Student: The target is a bacterial GIY-YIG domain-containing protein, possibly just one domain of it.

Target sequence: MTCFVYVLGSAGKARYLTYVGWTLDVERRLAQHNNGSGARSTRGRNWILLHVEQYATRQEAMSREWHLKRDRAFRKSLVRRATAAANISAPHSGTDC

Starting binder: GKEELEEIISEFESLAEEMSKDENPVVQIRARSFLQFLRQLRKELAAGEDPSEIRAELEEYARAVLPFHPDNPEVRRLVLEFLNQ

The two are predicted to dock like this:
Amino acid sequence: MTCFVYVLGSAGKARYLTYVGWTLDVERRLAQHNNGSGARSTRGRNWILLHVEQYATRQEAMSREWHLKRDRAFRKSLVRRATAAANISAPHSGTDC
Amino acid sequence: GKEELEEIISEFESLAEEMSKDENPVVQIRARSFLQFLRQLRKELAAGEDPSEIRAELEEYARAVLPFHPDNPEVRRLVLEFLNQ
């Protein structure tokens, strides 16, 4: 049996949202998150797969899910990479003068 | 426009279809999840959604994919080409 722990993000909206879960079937679960109807303005936004990990047992996946739900720094790092207008320029370190 | 975006989506679909056959389950899942997203964007484009909104959403997914596909340098290169023009 193969279990997956995943992090979803909601792309392209004013406020970026994340969702942490575990599943035996990532494709089906992602489709359920995105299975809305109606115009984009009313049905919500598409969820994208920001991160996925594989585990051999449900117990391992559930434990990891619990930790990921509490790891804001990690989830923020995933969000920053997805939403950055990021370029290869060096980050601004501030001006001492 | 719509035609250019449909071509870009097709390129990503071809790449993701190839990756969906990888032996590594994590690679398979990332590829199949991306395919599902691309097909949803294609449906939205056919339904008349704004192509510039579709492109922006694809760019965000491409950025999210790049750090988490180190096992396939061709995927990384293609994504960077798309994001950098």
């Amino acid at each position: 049996m193969t279990c997956f722990v995943y992090v979803l993000g909601s792309a392209g909206k004013a406020r970026y949202l994340t969702y942490v879960g575990w599943t035996l079937d990532v494709e089906r679960r992602l489709a359920q998150h995105n299975n809305g109807s109606g115009a984009r303005s009313t049905r919500g936004r598409n969820w994208i797969l920001l991160h996925v990990e594989q585990y051999a047992t449900r117990q391992e996946a559930m434990s990891r899910e619990w930790h990921l739900k509490r790891d804001r720094a990690f989830r923020k790092s995933l969000v920053r990479r997805a939403t950055a207008a990021a370029n290869i320029s060096a980050p601004h370190s501030g001006t001492d003068c | 426009g719509k035609e250019e975006l449909e071509e870009i989506i097709s390129e990503f679909e071809s790449l993701a279809e190839e990756m969906s056959k990888d032996e590594n389950p994590v690679v398979q899942i990332r590829a199949r999840s991306f395919l599902q997203f691309l097909r949803q964007l294609r449906k939205e484009l056919a339904a008349g959604e704004d192509p510039s909104e579709i492109r922006a959403e694809l760019e965000e997914y491409a950025r999210a994919v790049l750090p988490f596909h180190p096992d396939n340098p061709e995927v990384r290169r293609l994504v960077l080409e798309f994001l950098n023009q």

Tutor: The structures and binding changes we discuss are all computed predictions, not observations.

Student: What verdict would you give Ala64Tyr/Phe68Trp for binding the target?

Tutor: Very unfavourable; predicted binding drops sharply. Both positions lie in the binder's third helix. Ala64 grazes the target's Leu50 and Ala82, and Phe68 its Leu50, His51 and Arg81. After the swaps, no reliable complex emerges. Two enlarged side chains may overcrowd this patch, though neither can be blamed alone.

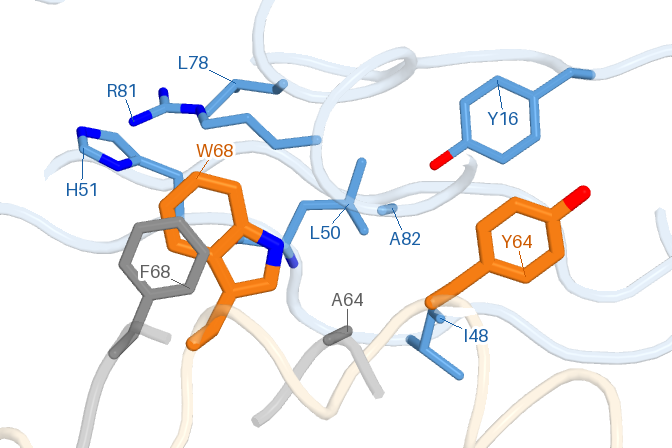
Ala64Tyr/Phe68Trp near target Leu50, His51, Arg81 and Ala82, with old side chains gray, new ones orange and target residues blue. Throughout, dashed lines are the polar contacts of just the one model drawn; some don't hold up in repeat predictions, and the text doesn't count them.

Student: Does Gln36Met/Pro67Ser disrupt association with the target?

Tutor: No, association is predicted to improve, and this becomes the incumbent. In helix two, Gln36 hydrogen-bonds to the backbone of target Glu27 and Ala31. Methionine gives up those bonds but rests against both residues. In helix three, serine touches target Arg81 more lightly than Pro67 does. Removing a proline may relieve helical strain, but the two effects aren't separated.

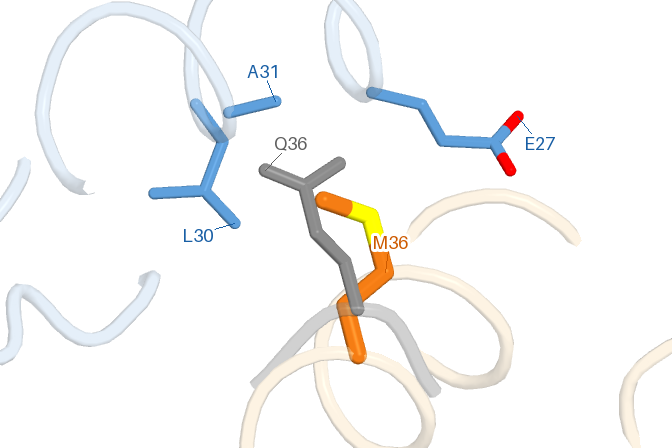
Gln36Met beside target Glu27, Leu30 and Ala31.

Student: What is the net effect of Gln40Met/Glu57Asn/Phe68Thr on the incumbent's binding?

Tutor: A predicted net loss. Binder position 40 only skims target Asn46 with either side chain. Glu57Asn loses a hydrogen bond to Asn46, as does the binder's unchanged Glu44, and Thr68 scarcely reaches target Leu50, which phenylalanine leans on. Those losses plausibly outweigh small gains elsewhere.

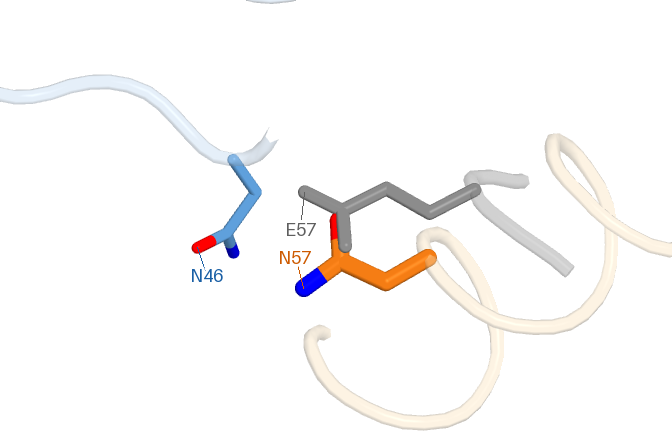
Glu57Asn beside target Asn46.

Student: Suppose only Gln40Met/Phe68Thr were present. Would this be a poorer binder?

Tutor: Yes, a much poorer one in the prediction, with no trustworthy placement on the target. Replacing Phe68 with a small polar residue may leave target Leu50 poorly covered, though Gln40Met could contribute. The contacts don't explain why this pair fares worse without Glu57Asn.

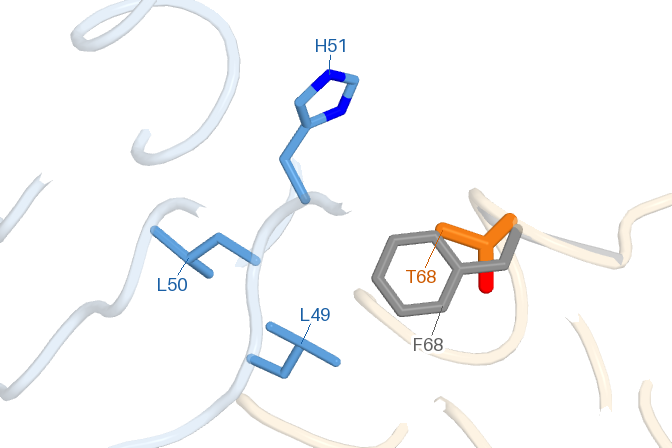
Phe68Thr near target Leu49, Leu50 and His51, with the variant laid onto the earlier design's pose.

Student: What is your verdict on Ser14Arg/Val26Ile/Ser33Ala?

Tutor: Favourable; predicted binding goes up, and the incumbent takes all three. Position 14, in helix one, has no consistent target contact either way. In helix two, Ile26 settles against target Val52, which the shorter valine only brushes. Ala33 keeps serine's contact with target Leu49, and alanine suits both a helix and a greasy neighbour. Better hydrophobic fit is plausible, but no single swap can claim the gain.

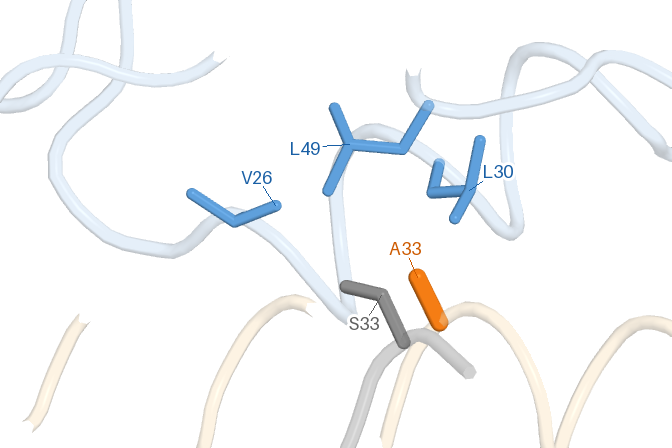
Ser33Ala among target Val26, Leu30 and Leu49.

Student: Does Tyr61Phe disrupt association?

Tutor: Yes, severely, according to the prediction. Tyr61, in helix three, lies against target Ile48 and hydrogen-bonds to the backbone of target Leu49. Phenylalanine keeps the ring but lacks the hydroxyl, and no dependable bound arrangement remains. Since this is the only swap, I infer that the hydroxyl anchors the binder to that strand.

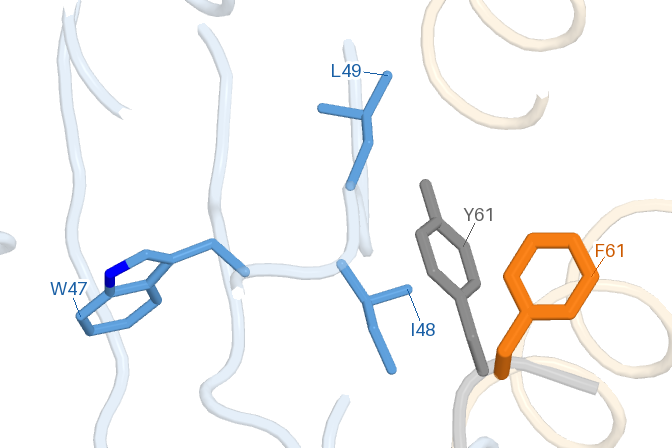
Tyr61Phe beside target Trp47, Ile48 and Leu49.

Student: What net effect does Leu80Phe have?

Tutor: None to speak of in the prediction, so the incumbent stays. Neither side chain at this position in helix four keeps a contact with the target. The binder's Phe37 and Glu57 pick up contacts elsewhere, including with target Ala11, without apparent benefit.

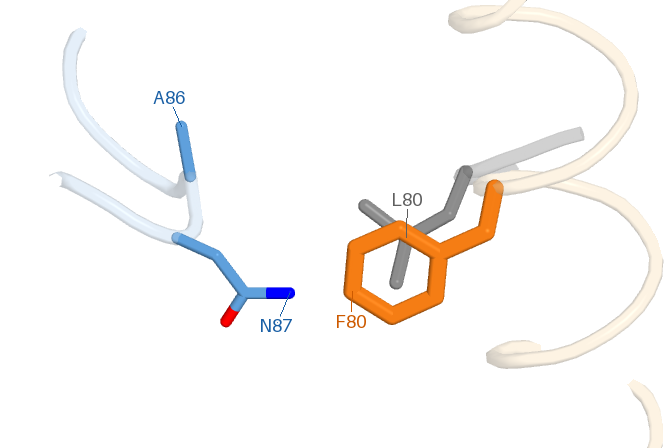
Leu80Phe with target Ala86 and Asn87.

Student: Suppose we had Glu49Tyr/Leu83Asp. Would binding be poorer?

Tutor: Yes, far poorer by prediction, and the bound position becomes uncertain. Glu49, in a binder loop, sits against target Arg40, and tyrosine removes a negative charge beside that positive one. Leu83, in helix four, has no lasting target contact, but aspartate there might unsettle the binder's own fold. Either could be responsible.

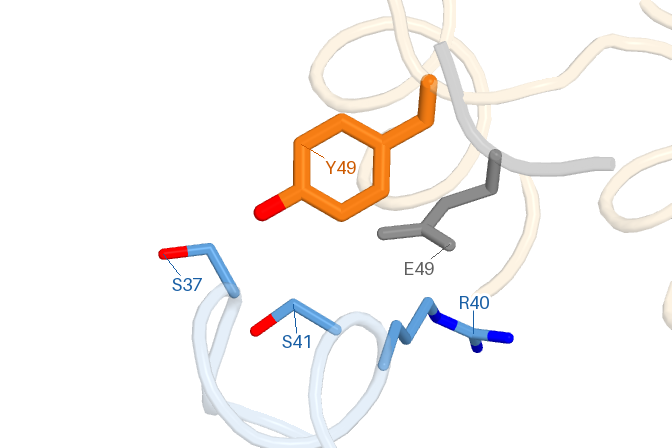
Glu49Tyr near target Ser37, Arg40 and Ser41.

Student: How would you judge Ala64Val?

Tutor: Favourable; computed binding rises, making this the incumbent. Alanine only grazes target Ile48 and Ala82, whereas valine fits against Leu50 and Ala82. The binder also gains a hydrogen bond from Arg63 to the target's Ala82 backbone and a contact from Ile26 to target Phe4, though its Arg30 loosens from target Val52. Valine seems to fill a small hydrophobic gap, where the earlier tyrosine may have been too large.

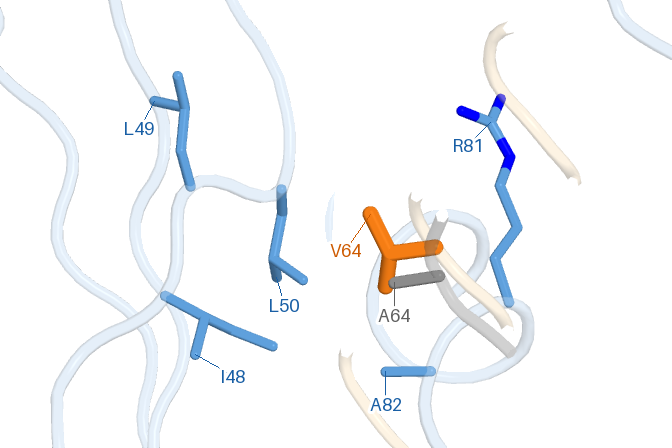
Ala64Val among target Ile48, Leu50 and Ala82.

Student: Does Pro25Leu interfere with association?

Tutor: No, predicted association is essentially unaffected, and Pro25 stays. This proline in helix two lightly touches target Gln54, while leucine lies against target Phe4. The binder's Ile26 and Ile29 already meet that ring, so further cover may add little.

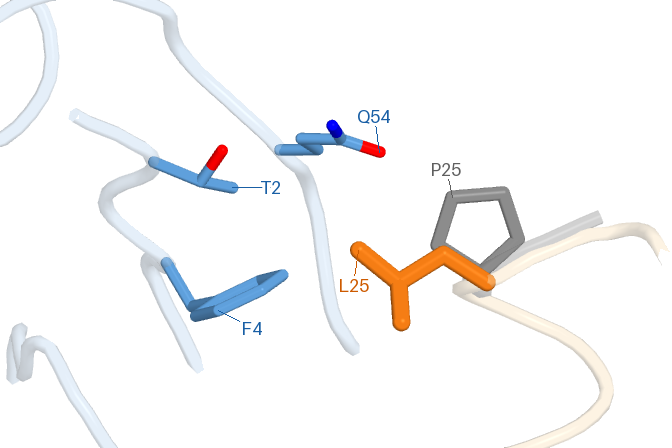
Pro25Leu near target Thr2, Phe4 and Gln54.

Student: What is the net effect of Glu44Lys?

Tutor: A net loss in predicted binding. Glu44, in helix two, forms salt bridges with target Arg40 and Arg43 and hydrogen-bonds to target Asn46. Lysine keeps only a faint touch on Asn46, and the binder's Glu49 and Glu57 lose their hold on Arg40 too. A positive charge facing these arginines probably disturbs the whole polar cluster.

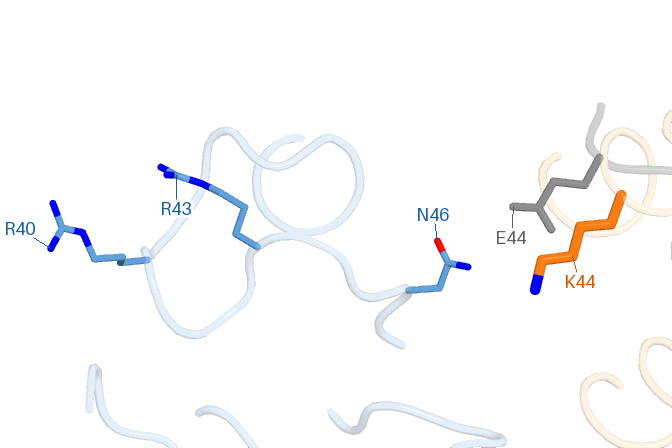
Glu44Lys beside target Arg40, Arg43 and Asn46.

Student: With Met36Gln/Ala56Asn, would it become a poorer binder?

Tutor: No, it is predicted to be about as good, and the incumbent is kept. Gln36 regains its hydrogen bonds to the backbone of target Glu27 and Ala31, while position 56 in helix three just skims target Arg45 either way. Position 36 appears to accept either polar or hydrophobic contact, which cautions against crediting methionine for the earlier gain.

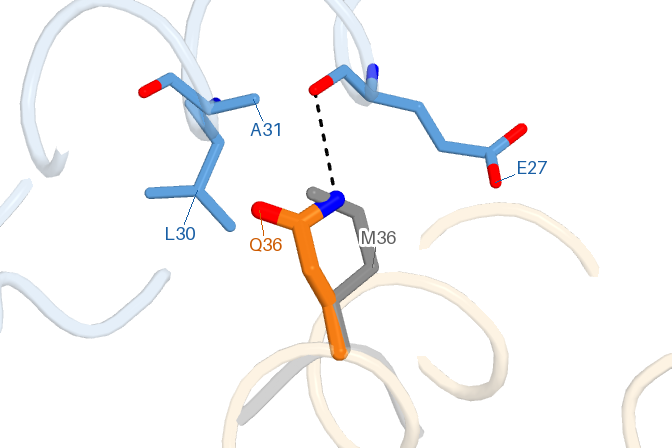
Met36Gln beside target Glu27, Leu30 and Ala31.

Student: What verdict does Arg30Glu/Leu41Pro get?

Tutor: Unfavourable; modelled binding goes down. Both lie in helix two. Glu30 sits closer against target Val52 than arginine does, but Pro41 loses leucine's light contact with target Arg40 and Asn46. Nearby, the binder's Glu44 loses its salt bridge to Arg40, and its Phe37 leaves Asn46. Proline may distort the helix carrying them, although the charge reversal could also matter.

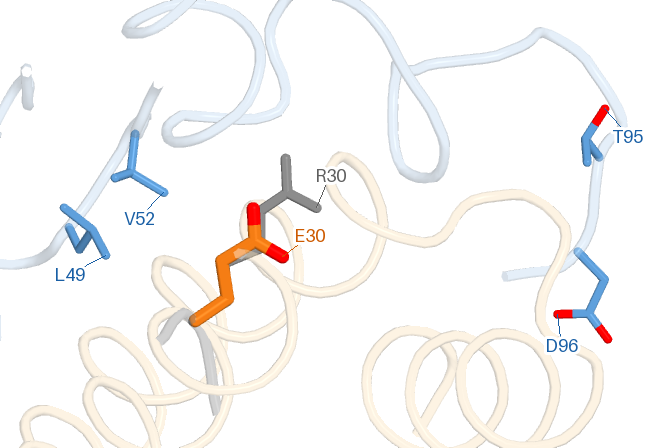
Arg30Glu near target Leu49, Val52 and Asp96.

Student: Does Glu49Ala/Leu83Phe disrupt association?

Tutor: Yes, association is predicted to weaken, and the binder shifts on the target. Glu49 lies against target Arg40 and hydrogen-bonds to its backbone, and alanine does neither. Phe83 loses leucine's slight touch on target Ile88. The binder's Glu44 also loses its salt bridges to target Arg40 and Arg43. Glu49 may steady that cluster, but both variants replacing it also change Leu83.

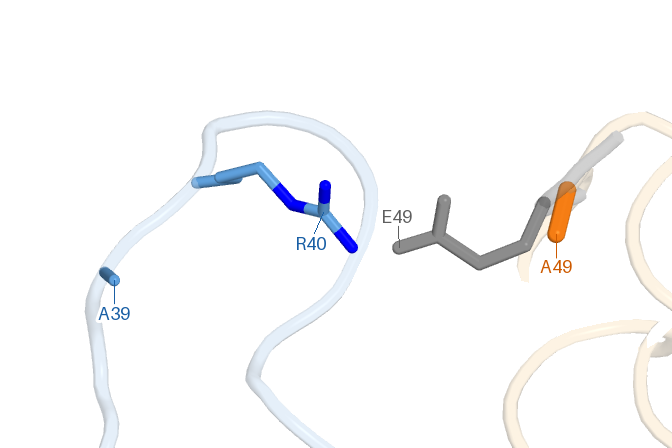
Glu49Ala beside target Ala39 and Arg40.

Student: What is the net result of Ile29Phe/Arg30Asn?

Tutor: A large predicted loss, leaving no credible model of the complex. In helix two, Ile29 nestles against target Phe4 and Val26, while Arg30 only brushes target Leu49 and Val52. A rigid ring may not fit isoleucine's space, and asparagine is a weaker helix former than arginine, so both remain suspects.

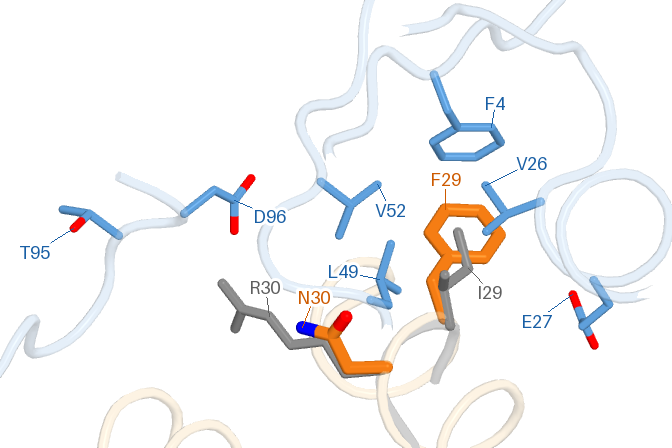
Ile29Phe/Arg30Asn near target Phe4, Val26, Leu49 and Val52, with the variant laid onto the earlier design's pose.

Student: Suppose Ala33Phe/Leu41Tyr/Phe68Asp were present. Would the binder be poorer?

Tutor: Yes, much poorer in the prediction, with no convincing bound structure. Ala33 sits against target Leu49, where phenylalanine may be too bulky. Tyr41 adds a ring where leucine skims target Arg40 and Asn46, and Asp68 puts a charge where phenylalanine covers target Leu50. Any of these could do harm.

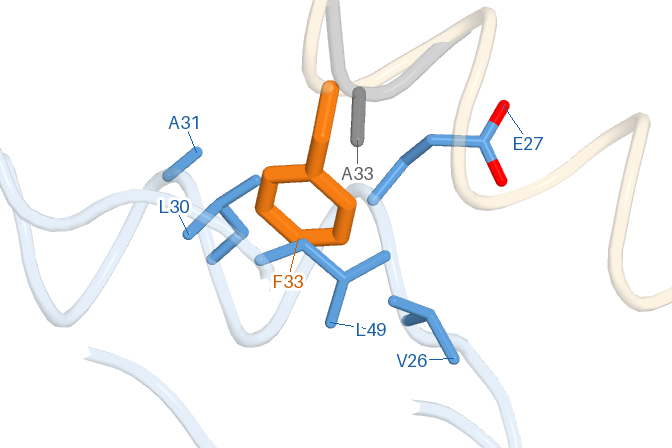
Ala33Phe near target Val26, Leu30 and Leu49, with the variant laid onto the earlier design's pose.

Student: What verdict would you give Glu57Arg?

Tutor: Neutral; predicted binding is flat, so Glu57 stays. From helix three, this glutamate forms a salt bridge with target Arg40, touches Arg45 and hydrogen-bonds to Asn46. Arginine retains only a glancing contact with Asn46, and the binder's Glu44 also loses its bridge to Arg40. New contacts from binder Glu60 to target Tyr16 and Ile48 might compensate, but similar ones appear in losing variants, so the contacts don't fully explain this tolerance.

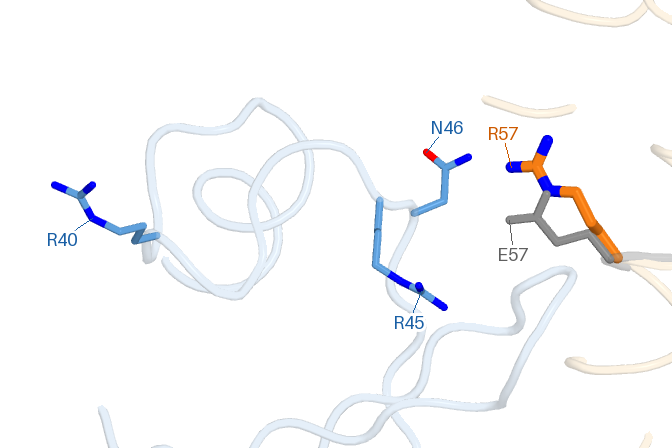
Glu57Arg near target Arg40, Arg45 and Asn46.

Student: Does Leu66Tyr disrupt association?

Tutor: No, predicted association is about the same, and the incumbent stands. Leu66, in helix three, has no regular target contact, while tyrosine reaches Ile88 in a target loop. The binder's Arg63 gains contact with target Ala82, and its Glu44 sits less closely against target Arg40. The extra contact at this edge seems to bring little.

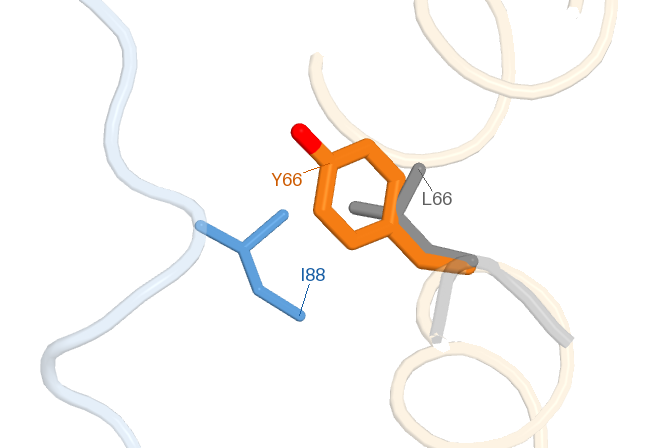
Leu66Tyr beside target Ile88.

Student: Which design is best overall?

Tutor: The one carrying Ser14Arg/Val26Ile/Ser33Ala/Gln36Met/Ala64Val/Pro67Ser. It is predicted to bind far better than the starting design, and its interface is modelled with confidence.

Final sequence: GKEELEEIISEFERLAEEMSKDENPIVQIRARAFLMFLRQLRKELAAGEDPSEIRAELEEYARVVLSFHPDNPEVRRLVLEFLNQ

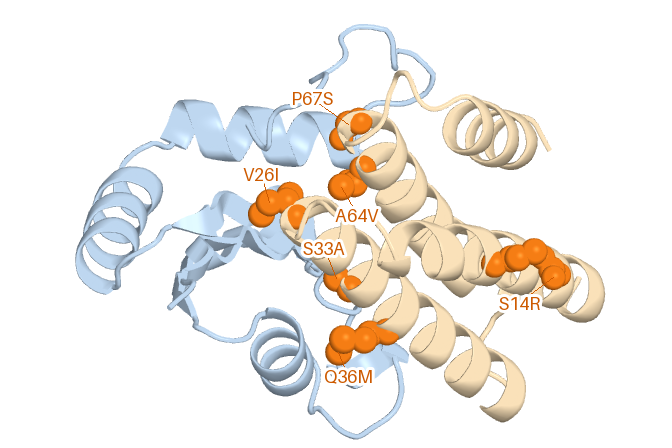
The whole final complex, with the target pale blue, the binder pale orange and side chains that differ from the start as orange spheres.

Student: So what does this target want from a binder?

Tutor: The predictions favor closely fitted hydrophobic side chains on the binder's second and third helices. Ile26 and Ile29 cover the target's Phe4, Val26 and Val52, a small Ala33 meets its Leu49, Phe37 meets its Ile48, and Val64 and Phe68 share its Leu50. Of these, only Val64 shows its benefit as a lone swap.

They also favor tyrosine at binder position 61, with its hydroxyl available to the target's Leu49 backbone, and glutamate at 44, facing the target's Arg40, Arg43 and Asn46. Keeping binder Glu49 looks prudent. Glu57 is more replaceable than its contacts suggest, position 36 appears to accept methionine or glutamine, and larger side chains at 25, 66 or 80 bring no predicted gain.

The clearest things to avoid are removing the Tyr61 hydroxyl and putting a positive charge at 44. Less certainly, because those swaps come in groups, the predictions discourage large rings at binder positions 29, 33 and 64, proline at 41, and replacing Phe68 with anything bulkier, small and polar, or charged.